# Tuning a minibinder against a cytochrome b5 domain protein

The target is a cytochrome b5 heme-binding domain-containing protein from core chlorophytes.

Target sequence: MSLELTLDQLKAFDGSKPEGTIYISVKGVIYDVTSGSDFYGPGSGYHIFAGKEASRALALMSLKQEDCTGNLEGLTEAQLETLASWEAKFALKYQVVGRLLQVDAEGRAVWDYSSAAC

Starting binder: GVERLVDRILARDGAPSPESFAELVRMARENPEEFREALRELARRARSRSRKTRGGVIMLFEMLIIKLRLYGDPATRDENIRLAEELIRELQ

Predicted structure:
Amino acid sequence: MSLELTLDQLKAFDGSKPEGTIYISVKGVIYDVTSGSDFYGPGSGYHIFAGKEASRALALMSLKQEDCTGNLEGLTEAQLETLASWEAKFALKYQVVGRLLQVDAEGRAVWDYSSAAC
Amino acid sequence: GVERLVDRILARDGAPSPESFAELVRMARENPEEFREALRELARRARSRSRKTRGGVIMLFEMLIIKLRLYGDPATRDENIRLAEELIRELQ
């Protein structure tokens, strides 16, 4: 079963609901990281990623909330390789539940994950 | 020192500030014995802490392993990675 969630809808899956469901989006792919609540749950050290698009923050190794975006502009090749390593770890450990629906009013994607090679 | 760095990291349940993370990464290259001492101390102190703190330290070690595989000094990175992996297993 594949979900399509906006950023606002994704925020609800931050572990605060009774079921404790935690989703994180990496490069627009939404992972169910509920089994990782020791890392991502309320009060845990990496909770800032819960319910967020975390791509830029993971590439930068940043724990700043403002870096929880899908914007990959200006990242170095090394930072993009860091993101790729995180992406691979998420894909091995967690189930994909859907995709991030992030388009402007004209239906165009808000972030371009394919621009990593520069 | 190592003790102050470890204290700062554990005060945040294993989620280091960017400065503390950068210090660990630099230490792994420049003073690998201190790096390994810091990892062992983090794990030792996390073992008696909450599941949240142990989870945070485990995630920190996974972040360090990623950095070491990509950018670590070939002379020391394999030993540093093996230690981090061993400590993760002990904390789980």

All structures here are predicted, and the binding outcomes are computed from them rather than measured.

## The binder's loop and helix 2

If A15I is applied to the binder, predicted binding goes up sharply. The loop alanine lies against target G45 and Y46; isoleucine keeps both and reaches target L63, plausibly covering more of this hydrophobic patch. The pose shifts too: binder P16, P18 and F21 pick up target M61, L60 and T82 respectively, while helix 4 gives up some contact with target Y40 and Y46. This variant becomes the current lead.

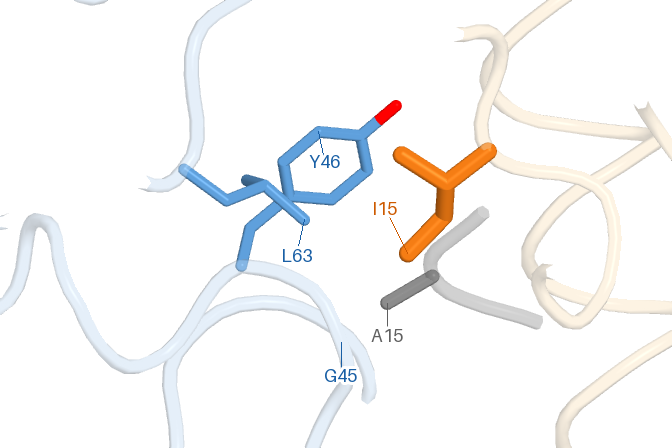
A15I beside target G45, Y46 and L63, with the old side chain gray, the new one orange and target residues blue. The close-ups each come from a single predicted structure, whose polar contacts are dashed; only those that persist from model to model count as bonds in the text.

F21L, in helix 2, is predicted to weaken binding greatly. The phenylalanine rests on target M61 and T82, whereas leucine finds no steady partner, and binder P18 also loses target L60. Hydrophobicity alone is apparently not enough at this position.

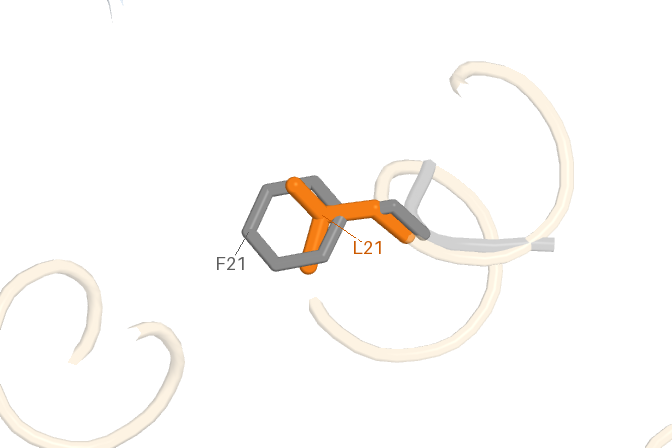
F21L, with the old binder laid onto the new pose.

## Both ends of the interface

Against the current lead, the Y71R variant loses heavily on modelled affinity. The tyrosine, on helix 4, lies against target E81, and arginine turns that contact into a salt bridge. Meanwhile, helix 2 loses target L60 and T82. Exposed ion pairs compete with water, so this one may be worth less than the packing of a ring.

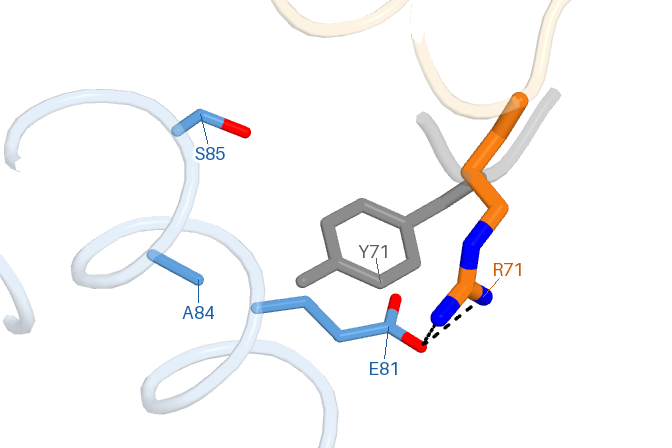
Y71R beside target E81, A84 and S85.

With P16I+P18M, the binder is expected to bind much less tightly. The new residues keep the prolines' partners, target M61 and L60, and I16 adds a backbone hydrogen bond to target Y46. However, binder I15 loses target L63, and binder F21 loses target T82. Proline restricts the backbone, so these two may help position their neighbors, though the pair's effects cannot be separated.

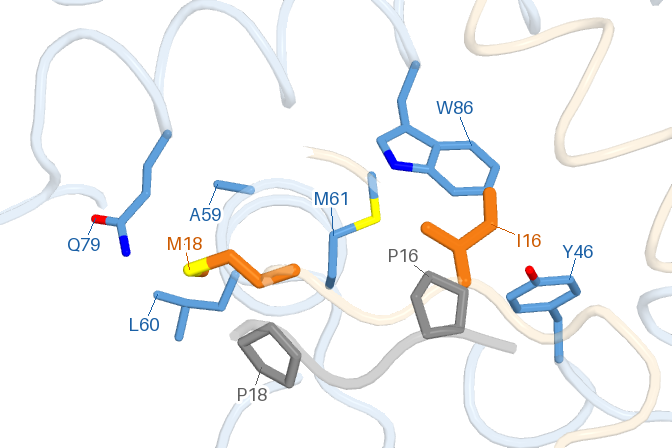
P16I+P18M among target Y46, L60, M61 and W86.

The model suggests that R12K+P16A leaves affinity lower than before. Binder R12, on helix 1, only grazes target L63, while binder P16 sits against target M61. Neither replacement holds a steady contact, and the pose shifts. Losing the proline is a plausible cause, but the lysine may contribute.

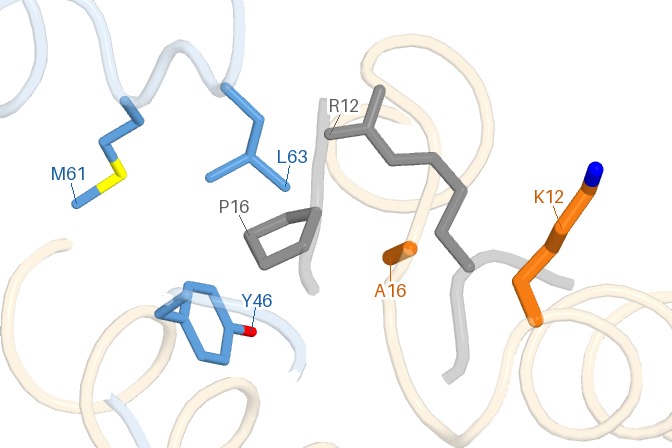
R12K+P16A near target Y46, M61 and L63.

If K67R+Y71F is applied to helix 4, computed binding goes up. Binder K67 hydrogen-bonds to target T82 and the backbone of A78. Arginine keeps both bonds, adds a salt bridge to target E81 and leans on S85, as suits a broad guanidinium group that can serve several partners. Binder F71, lacking the hydroxyl, keeps target E81 and gains A84. Either replacement could be responsible, and both join the current lead.

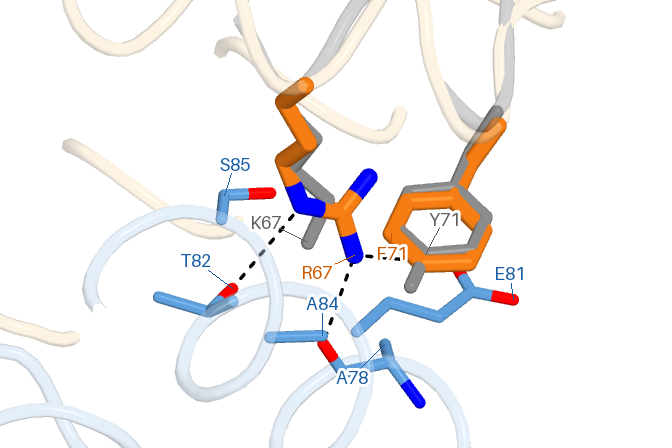
K67R+Y71F against target A78, E81, T82, A84 and S85.

I15Y+P18I weakens predicted binding considerably. Tyrosine meets the same target G45 and Y46 as isoleucine, and binder position 18 extends its reach from target M61 to L60 and Q79 as well. Yet binder R67 loses its hydrogen bonds to target A78 and T82, so extra bulk here may disturb how helix 4 sits.

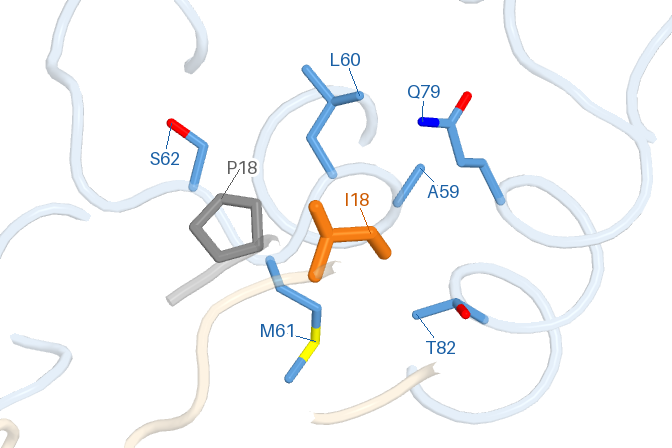
P18I beside target L60, M61 and Q79.

The L70G+F71I variant falls far behind the current lead on predicted affinity. Binder L70 only brushes target A84, S85 and A88, while F71 lies on target E81 and A84. Neither new residue stays in contact, and binder R67 loses its bond to the target A78 backbone. Both the missing ring and glycine's tendency to destabilize helices could be at work.

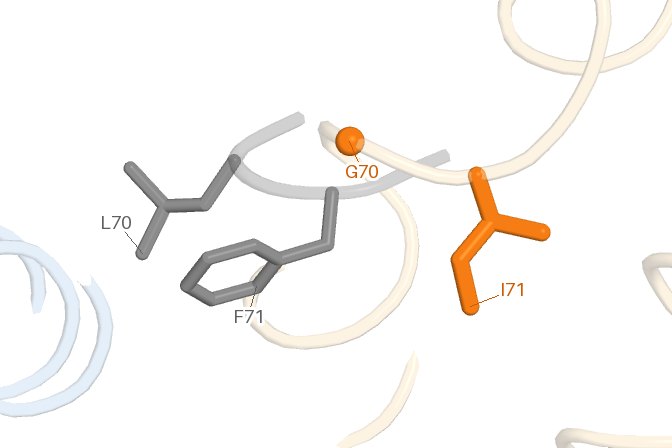
L70G+F71I, with the old binder superimposed on the new pose.

With F21V, the binder is expected to bind far less tightly. Valine retains neither of phenylalanine's partners, target M61 and T82. The losses spread, as binder P18 leaves target M61 and binder M63 leaves target S85 and K89. A beta-branched side chain may fit this helical site poorly.

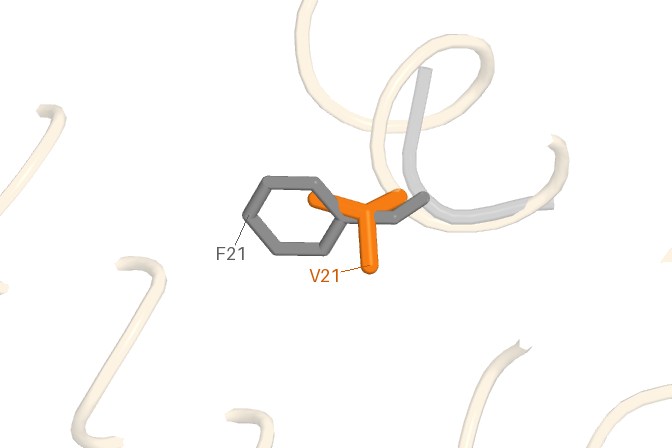
F21V, with the old binder overlaid on the new pose.

The model suggests that L70K lowers affinity for the target. Where leucine skims the target helix, lysine settles against A84, and binder I15 and K52 gain target L63 and S44 respectively. These contacts do not explain the decline.

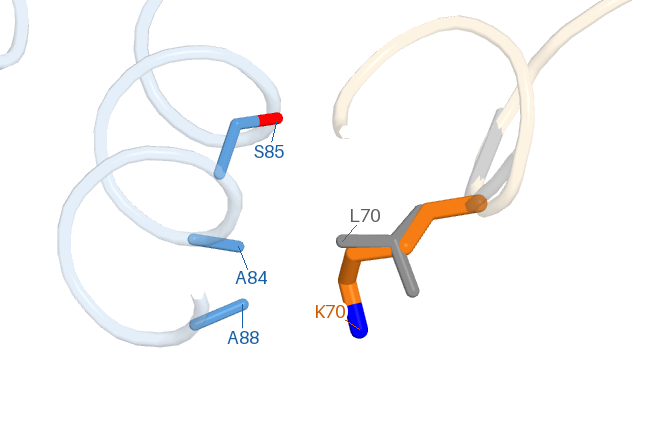
L70K beside target A84, S85 and A88.

## Around target M61 and W86

If I15W+F71Y is applied, predicted binding goes down. Tryptophan gives up target G45, keeps Y46 and spreads over F49, M61, L63 and W86, also hydrogen-bonding to the M61 backbone. However, binder P18 loses target M61, and the tyrosine at 71 keeps target E81 but loses A84. The larger loop footprint does not carry the pair, though tryptophan's own effect is unknown.

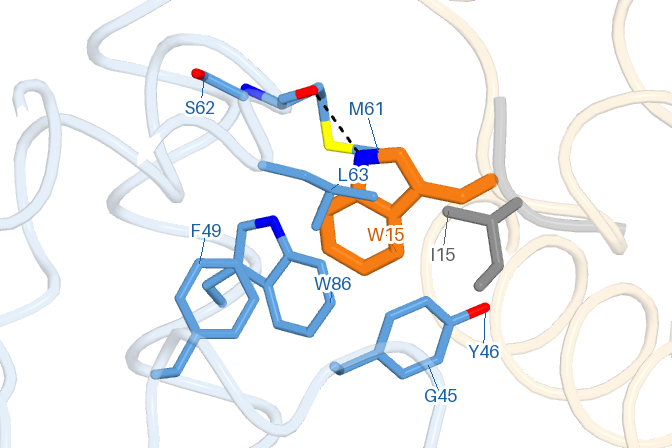
I15W among target Y46, F49, M61, L63 and W86.

F21S leaves modelled binding about as it is, and the current lead keeps phenylalanine. Serine loses target T82 but stays against M61, which neither leucine nor valine does as a lone replacement. A ring is therefore not essential here, although the contacts do not reveal why a small polar residue manages this.

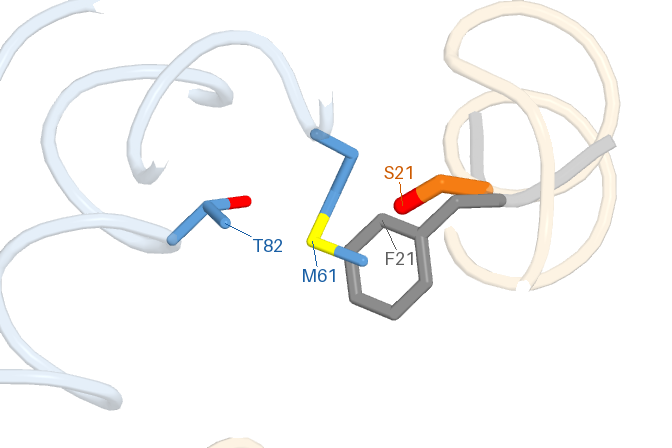
F21S beside target M61 and T82.

Against the current lead, the F21L+F71R variant loses by a wide margin on computed affinity. This time leucine keeps target M61, though not T82. Arginine at 71 trades the ring's packing for a salt bridge to target E81, while binder R67 loses both its own E81 bridge and its bond to target A78. The arginines may be competing for one carboxylate, although leucine at 21 and arginine at 71 each also fare badly alone in an earlier lead.

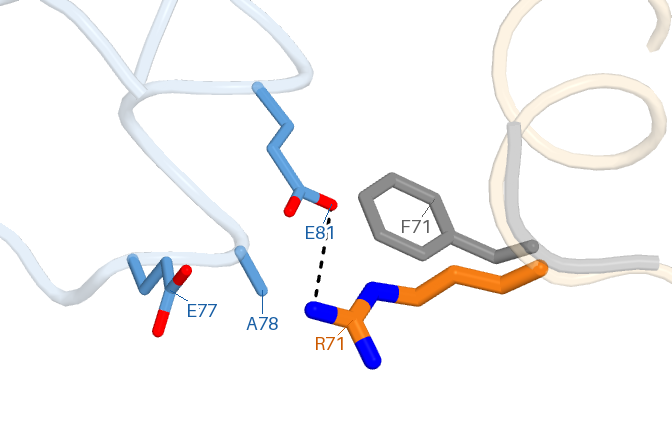
F71R near target E77, A78 and E81, with the old binder laid onto the new pose.

With P16W, the binder is expected to hold the target much less tightly. Proline touches only target M61, and tryptophan adds Y46 and W86. Elsewhere, binder F21 loses target T82, and binder R67 loses its hydrogen bonds to target A78 and T82. As with I15Y+P18I, added bulk around the loop seems to cost polar contacts on helix 4.

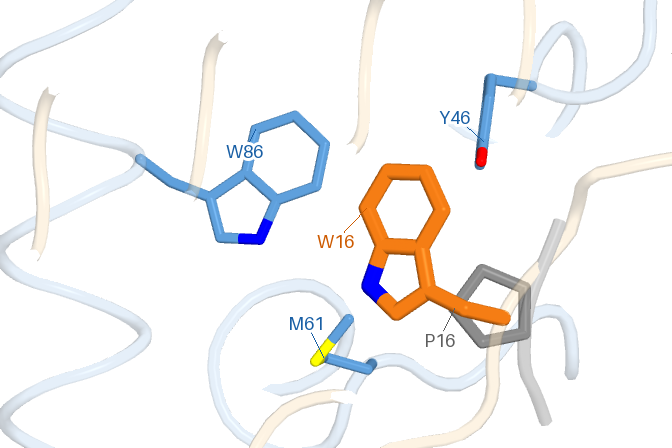
P16W against target Y46, M61 and W86.

The model suggests that P18A leaves affinity lower than in the current lead. Proline sits against target M61, but alanine only grazes L60 and M61. Gains elsewhere, including a salt bridge from binder E62 to target K93, do not compensate. Proline's compact ring, its rigidity or both probably matter here.

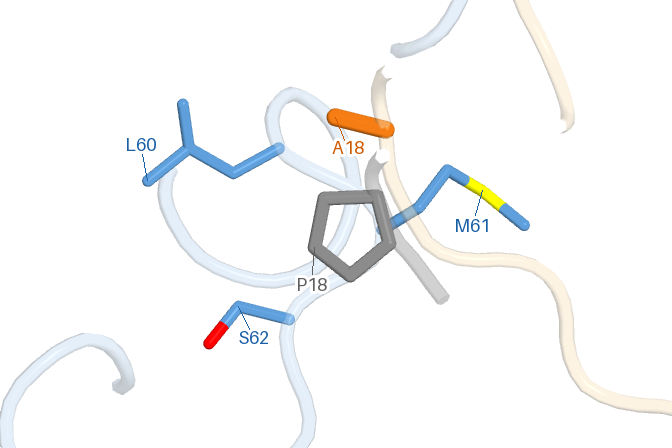
P18A near target L60, M61 and S62.

If M63L is applied to the binder's helix 4, predicted binding goes up. Methionine lies across target S85, W86 and K89; leucine keeps the first two and exchanges K89 for M61. Binder E62 also gains a salt bridge to target K93. The less flexible leucine may fit the nonpolar surface of target M61 and W86 better, and the replacement is kept.

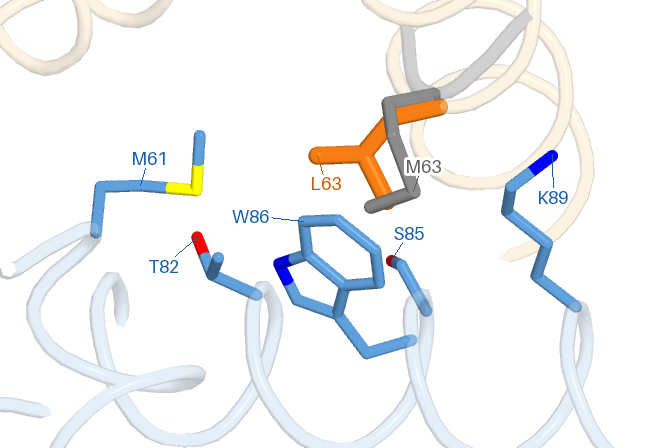
Binder M63L among target M61, S85, W86 and K89.

## The whole interface

The best design overall is A15I+M63L+K67R+Y71F, with a confidently modelled interface and far better predicted binding than the start.

Final binder: GVERLVDRILARDGIPSPESFAELVRMARENPEEFREALRELARRARSRSRKTRGGVIMLFELLIIRLRLFGDPATRDENIRLAEELIRELQ

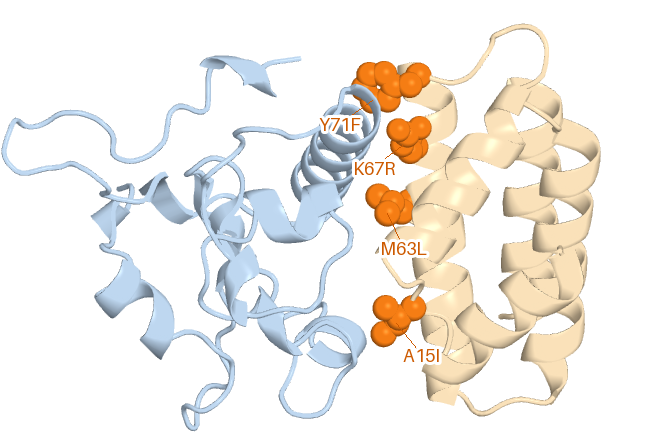
The final complex, with the target pale blue, the binder pale orange and side chains that differ from the start as orange spheres.

The predictions favor compact nonpolar side chains around target Y46, M61 and W86. On the binder, that means isoleucine at 15, prolines at 16 and 18, and leucine at 63. Position 21 does well with phenylalanine and about equally well with serine.

Along the target helix, they favor arginine at binder position 67, engaging target A78, E81 and T82, together with phenylalanine at 71 against target E81 and A84. Binder M59 and I66 supply further packing, while R51 pairs with target D38 and E62 with target K89 and K93, but no variant tests these positions.

The predictions argue against replacing either proline, putting leucine or valine at 21, lysine at 70 or arginine at 71, and against L70G+F71I. Large aromatics at 15 appear only in losing pairs, so they are suspect without being ruled out. Above all, extra contacts near the loop do not pay off in these models when binder R67 loses its hydrogen bonds.